# Fitting a helical minibinder to an AraC family regulator

How do you cover a greasy surface when charged and polar groups sit right beside it? Methionines, leucines and aromatic rings gain from being buried, while glutamates and glutamines pay for losing their water unless they find a partner. That is the problem at our site on an AraC family transcriptional regulator from Chloroflexota, possibly a single domain of the protein.

Here is the target: MEPRIESKHAFTVAGKLYHGNNENQEVAQLWGGAGSWMEQIQAIAEPEAAYGVMGNIDMDSGVFDYLAGLAVVEDAPTPEGLDRWSIPAQTYAVFTCTLPTLMQAFHSAYETWLPQSGYRRAGGPEFELYGPAFDPNDPGSQMEIWIPVQAG

And here is our 72-residue starting binder: SYFLFIAIMALKQLEKMFKDNPEIFLEILEEMIENFEEILEESGGEDEDAEEFLEILEELYEEYEREWRRRQ

This is the structural model for those sequences.
Amino acid sequence: MEPRIESKHAFTVAGKLYHGNNENQEVAQLWGGAGSWMEQIQAIAEPEAAYGVMGNIDMDSGVFDYLAGLAVVEDAPTPEGLDRWSIPAQTYAVFTCTLPTLMQAFHSAYETWLPQSGYRRAGGPEFELYGPAFDPNDPGSQMEIWIPVQAG
Amino acid sequence: SYFLFIAIMALKQLEKMFKDNPEIFLEILEEMIENFEEILEESGGEDEDAEEFLEILEELYEEYEREWRRRQ
Repeated sequence: MEPRIESKHAFTVAGKLYHGNNENQEVAQLWGGAGSWMEQIQAIAEPEAAYGVMGNIDMDSGVFDYLAGLAVVEDAPTPEGLDRWSIPAQTYAVFTCTLPTLMQAFHSAYETWLPQSGYRRAGGPEFELYGPAFDPNDPGSQMEIWIPVQAG
Repeated sequence: SYFLFIAIMALKQLEKMFKDNPEIFLEILEEMIENFEEILEESGGEDEDAEEFLEILEELYEEYEREWRRRQ
């Protein structure tokens, strides 16, 4: 798979944060509750796309941070009980995929493309982008993974 | 590996997403298995992460296929 390279301005995602090892499929539970937290932020959100933001990964313990959410206006207050993650301006390698090819996209990104690309993984979170073309009931619908990169 | 960590997490999310639609999940698993068989073959059998993930997929496929047949 060949990614596109795209620079993205700083932005903020608001929604529900999970911190842990996903032992009880807690990330999926965040998405299962999406109707509630999306309603709470709809006045300040860009609802055309949803984000799964992941970072702060401890490979030894398997503990990580994951935020399921929408992009929101930077200076808007976060409703009580919700969380936010401010993501800095960054360059990304962007891979288009579908649910059946998602793991192939991650494999391509980290095991084949990045090592040979002249880039290295930048600091900061990576994210899944569920744009307007994505339909969870249609496995052939498109989504993206966004991997932070810098010249190496 | 980081790939295995992400892939296993994402697989668990997909499993829960299609809990009530095992036929669709089996179709997704079949495509994933075909893709990783190709990756492993292209590597000449050298891609240990692809081999490990493929084993996980195949075990899960057998589990869901067995449950699906039992319900028929």

Every structure and outcome you'll meet is a computed view of the interface, with no laboratory measurement behind it.

The binder's first helix runs across the site, its second lies along the target helix bearing M103, Q104 and H107, and its third reaches the edge. A script chooses the changes, all in the binder. We compare each variant with the parent, meaning the best design up to that point.

## F36M

Once F36M is introduced, the design becomes a much weaker binder in the prediction. F36, on the second helix, rests against the target's M103, Q104 and H107. Methionine keeps the first two but loses H107, which suggests that a flexible chain cannot replace this broad ring.

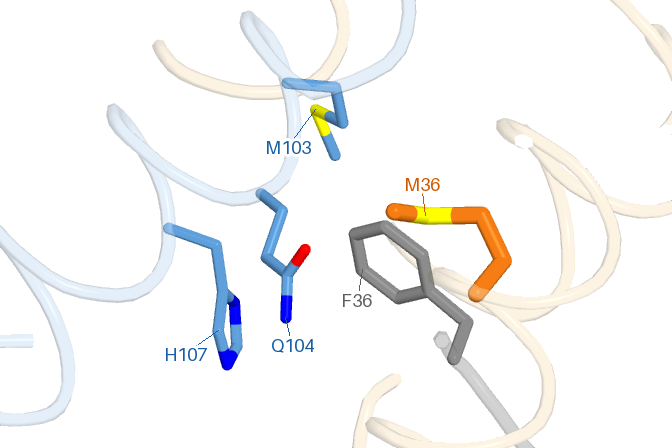
F36M beside target M103, Q104 and H107, with the old side chain gray, the new one orange and target residues blue. These views use one predicted model apiece and draw its polar contacts as dashes; the text goes by what most predictions agree on, which may be fewer bonds.

## F3S

For F3S, the computed verdict is a large loss. F3, early in the first helix, lies against the target's F106, H107 and E111. With serine, the binder cannot be placed reliably, so we have no new contacts to read. Presumably the ring helps seat this end of the helix.

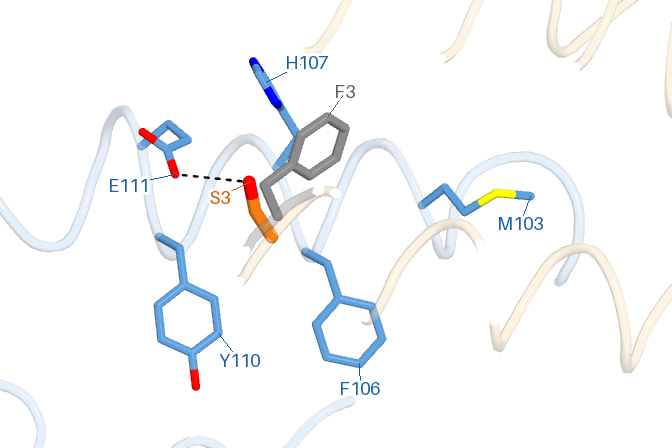
F3S with target M103, F106, H107, Y110 and E111.

## F36V

Once F36V is made, the binder is predicted to grip more loosely than the parent. Valine holds no lasting contact with the target, probably being too short to reach phenylalanine's partners. The binder shifts, finding some new contacts along its first helix while its F3 leaves the target's H107. Why this costs less than methionine is unclear.

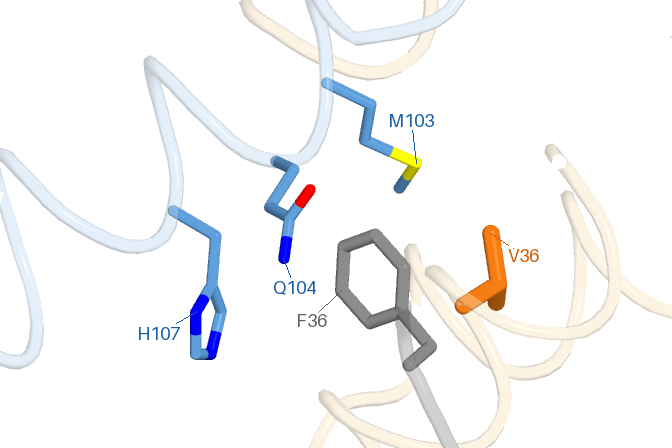
F36V near target M103, Q104 and H107.

## I6R

With I6R, we get a tighter predicted binder. Isoleucine, on the first helix, touches the target's M54 and F106. Arginine keeps both and adds salt bridges to the target's E126 and E128, on neighboring strand positions. Notice the likely division of labor: the hydrocarbon stem serves the greasy residues, and the positive tip serves the acids. This variant becomes the parent.

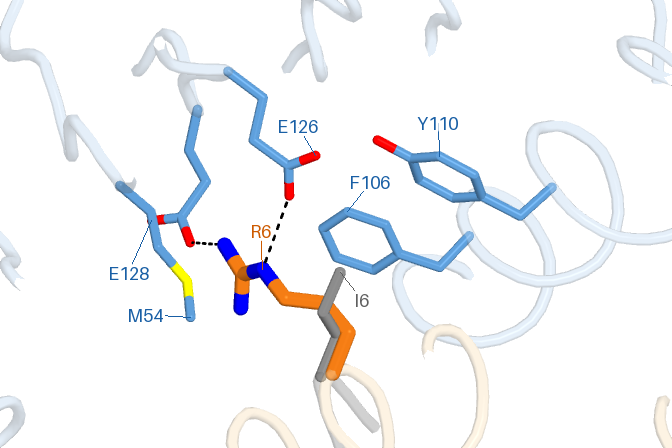
I6R among target M54, F106, Y110, E126 and E128.

## K16Y

The computed verdict on K16Y is neutral. Farther along the first helix, lysine touches the target's A28, and tyrosine extends that to Q25 and Q29. Covering more of this polar edge apparently earns little, and we keep lysine.

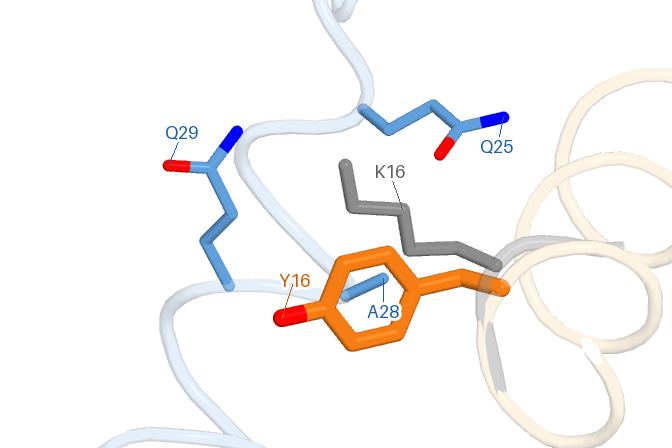
K16Y beside target Q25, A28 and Q29.

## F18D

Make F18D, and the modelled grip is looser than the parent's. F18, toward the end of the first helix, leans on the target's L99. Aspartate loses that contact and only grazes the target's P136 and N137. A short, charged group is probably poor company for leucine, and a new contact between binder M17 and target P136 does not make up for it.

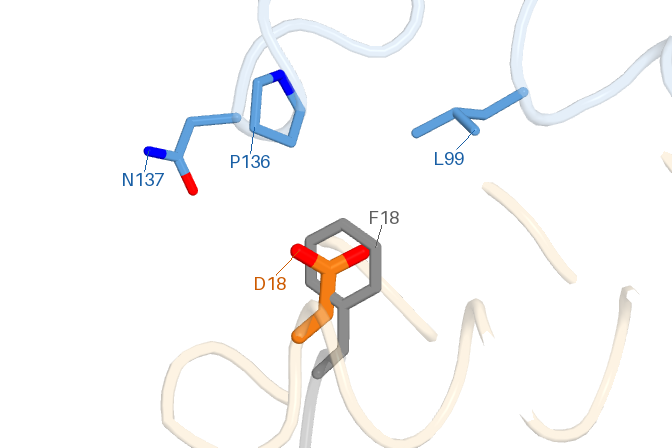
F18D near target L99, P136 and N137.

## F3H

Introducing F3H gives a far weaker predicted binder. Histidine still meets the target's F106, but trades H107 and E111 for Y110. The whole binder moves, and its Y2 loses a hydrogen bond to the target's E126. Taken with serine, this suggests that position 3 needs a large nonpolar side chain, and that a smaller, polar ring will not do.

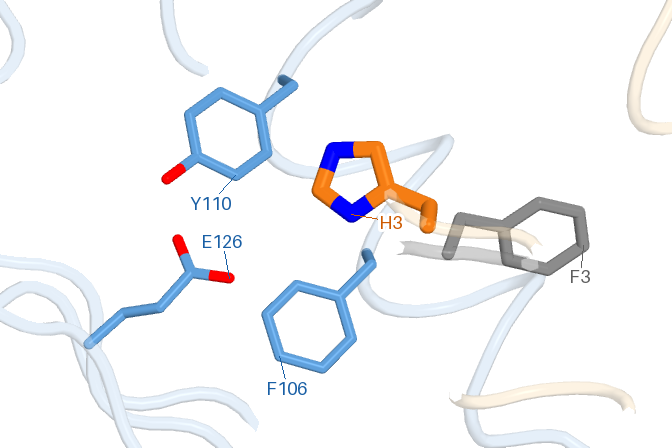
F3H with target F106, Y110 and E126, the old binder overlaid on the new pose.

## F36S

For F36S, the prediction returns a large loss. Of phenylalanine's target partners, serine just brushes M103. The effect spreads: binder A10 and L14 come away from that methionine, and binder F18 from target L99. The ring may therefore help hold both helices in place.

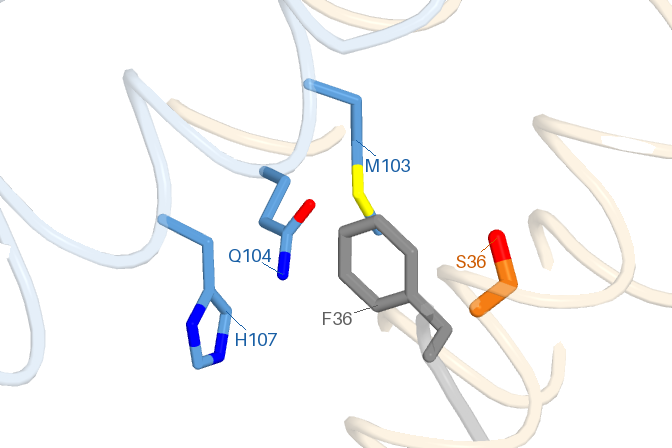
F36S near target M103, Q104 and H107.

## R6F

Once R6F is made, the binder is expected to hold far more loosely than the parent. Phenylalanine keeps the target's M54 and F106 and also touches I57, Y110 and E126. But both salt bridges disappear, as does the hydrogen bond from binder Y2 to target E126. We can infer that extra greasy contact is a poor trade for leaving those acids without partners.

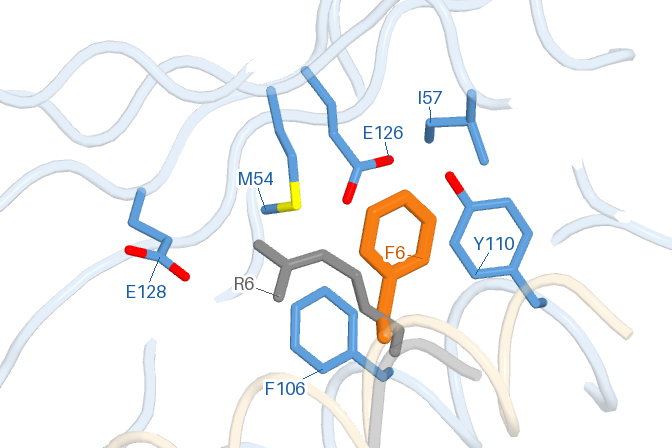
R6F among target M54, I57, F106, Y110, E126 and E128.

## F36Y

With F36Y, the design becomes a much weaker binder by prediction. We have added only a hydroxyl to the ring that meets the target's M103, Q104 and H107, yet no trustworthy placement emerges. Perhaps the hydroxyl lacks room or a partner, but we have no contacts to tell us.

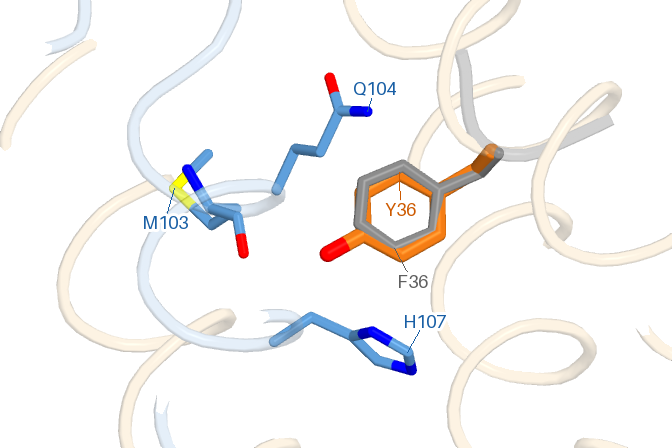
F36Y with target M103, Q104 and H107.

## Q13L

The modelled verdict on Q13L is a draw. Glutamine, on the first helix, touches the target's V27, whereas leucine touches A28 and W31. Leucine beside tryptophan is reasonable chemistry, but it seems merely to exchange one modest contact for another. Glutamine stays.

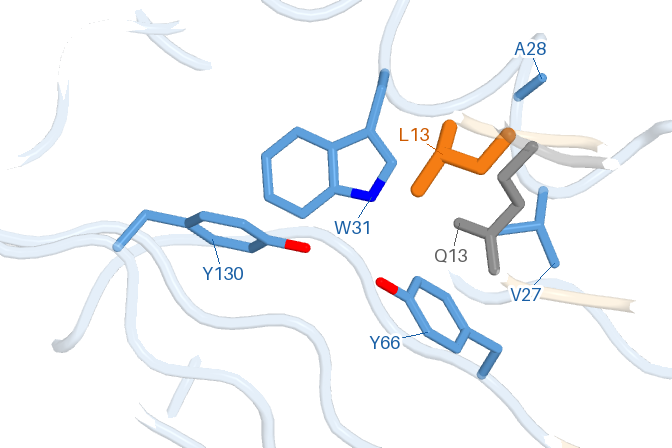
Q13L near target V27, A28, W31, Y66 and Y130.

## I28M

Make I28M, and the binder is predicted to grip more tightly than the parent. Both side chains sit on the second helix against the target's P100 and P139, so the contacts alone do not explain the gain. Unbranched methionine may settle more comfortably against the proline rings, and it generally suits a helix well. We carry it forward, making I6R+I28M the parent.

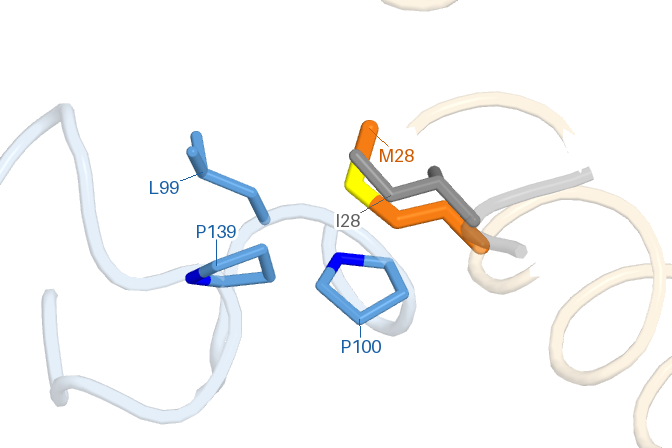
I28M beside target L99, P100 and P139.

## Y2M

Once Y2M is introduced, the binder is neither tighter nor weaker in the prediction. Tyrosine, at the start of the first helix, lies against the target's I57 and Y110 and hydrogen-bonds to E126. Methionine keeps only the I57 and Y110 contacts. The bond looks dispensable here, perhaps because binder R6 already partners that glutamate. The parent keeps tyrosine.

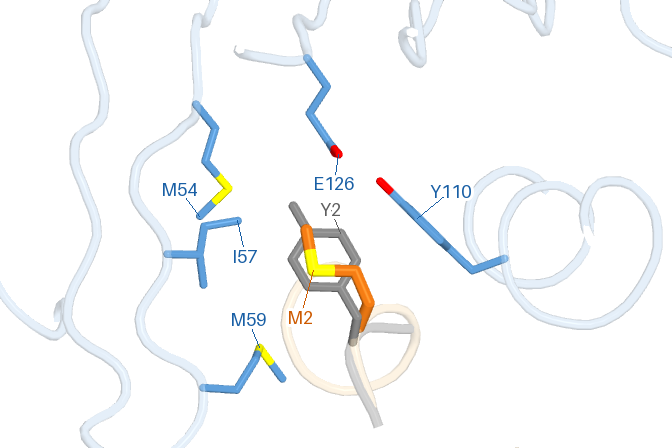
Y2M among target M54, I57, M59, Y110 and E126.

## F36E

For F36E, the computed verdict is a heavy loss. Glutamate gives up the target's Q104 and H107 and hardly reaches M103, while binder L14 and F18 lose nonpolar contacts of their own. Burying a charge beside methionine is likely costly, and no pairing with the histidine appears to offset it.

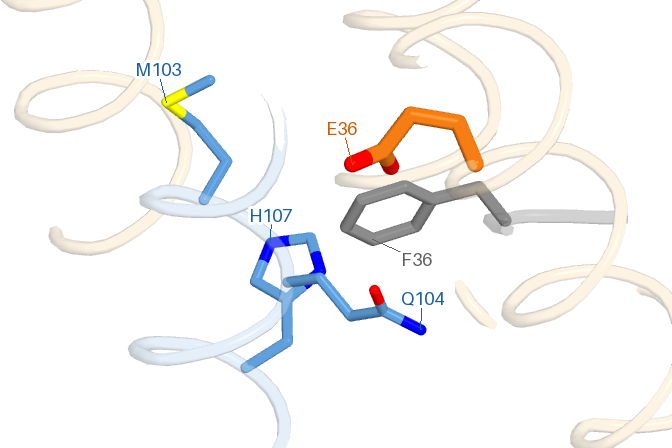
F36E near target M103, Q104 and H107.

## K16Y

With K16Y made on the current parent, the binder is expected to grip about as tightly as before. Lysine here touches the target's Q25 and A28. Tyrosine adds Q29, while binder K12 lets go of Q25. Again the ring seems to bring no net benefit at this edge, so lysine remains.

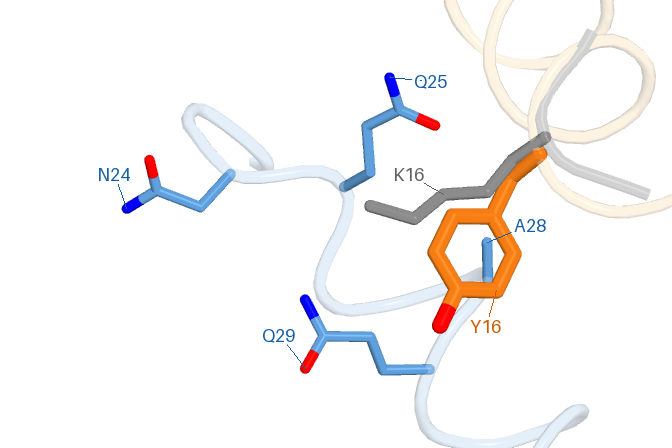
K16Y beside target N24, Q25, A28 and Q29.

## N35Q

Introducing N35Q leaves the predicted binding much the same. Asparagine, on the second helix, hydrogen-bonds to the target's Q104. The longer glutamine still touches Q104 and also meets T101, but bonds to the backbone of target P100 instead. That looks like an even exchange, and we keep asparagine.

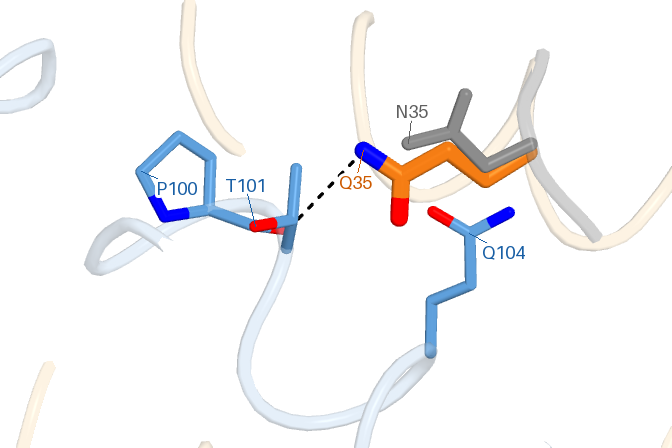
N35Q with target P100, T101 and Q104.

## M32L

The predicted verdict on M32L is a loss. Leucine, like methionine, meets the target's P100 and M103 from the second helix. Nearby, binder L11 gains contact with target M103 as binder L14 loses it. The branched side chain may fit less well, though these contacts do not settle the cause.

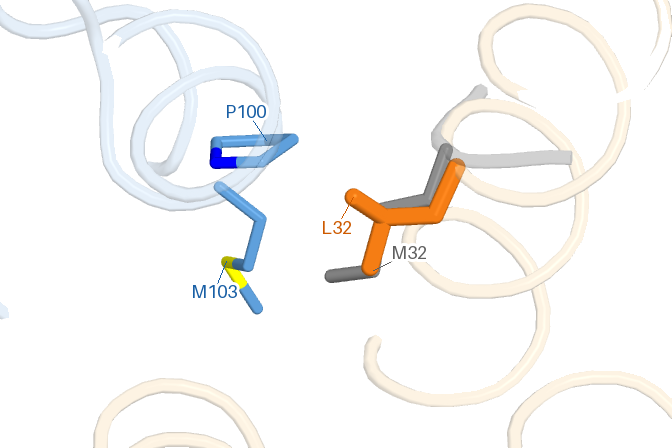
M32L against target P100 and M103.

## Q13N

Once Q13N is made, the modelled grip is about as firm as the parent's. Glutamine here touches the target's A28. Asparagine adds V27 and a hydrogen bond to the target's N22, while binder F18 slips off target P139. As with leucine, the contacts rearrange without evident benefit, suggesting a tolerant position. We leave this change behind.

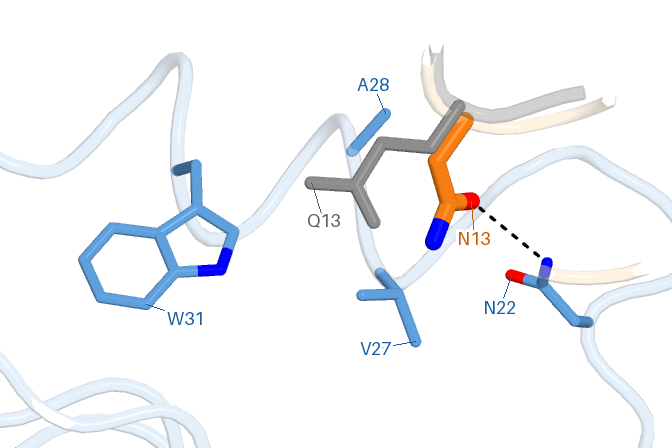
Q13N near target N22, V27, A28 and W31.

## What this target wants

The best design overall is I6R+I28M. It is predicted to bind far better than the start, and its interface is modelled with confidence.

Here is its sequence: SYFLFRAIMALKQLEKMFKDNPEIFLEMLEEMIENFEEILEESGGEDEDAEEFLEILEELYEEYEREWRRRQ

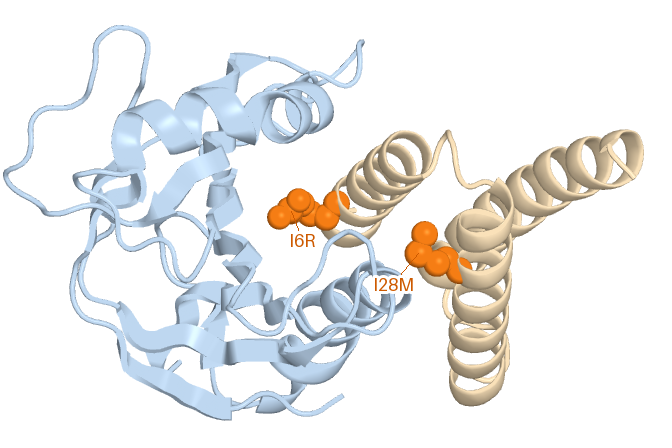
The final complex, with the target pale blue, the binder pale orange and the side chains changed by I6R+I28M as orange spheres.

So what do the predictions favor? Begin with phenylalanines at binder positions 3 and 36, against the target helix that carries M103, F106 and H107. Every replacement tried at either position weakens predicted binding, even another aromatic ring. At binder position 6, they favor arginine, which can lie along the target's M54 and F106 while pairing with E126 and E128.

Around the target's L99, P100 and P139, they favor nonpolar side chains: phenylalanine at binder position 18, and methionines at 28 and 32 over the branched residues compared with them. Binder positions 2, 13, 16 and 35 accept the alternatives tried, with no clear gain.

The predictions warn against shrinking the two anchoring rings or making them polar, putting acids at binder positions 18 or 36, and giving up the arginine's salt bridges for more nonpolar contact. In these models, touching more of the target is not enough: each side chain has to suit the shape and charge of what it covers.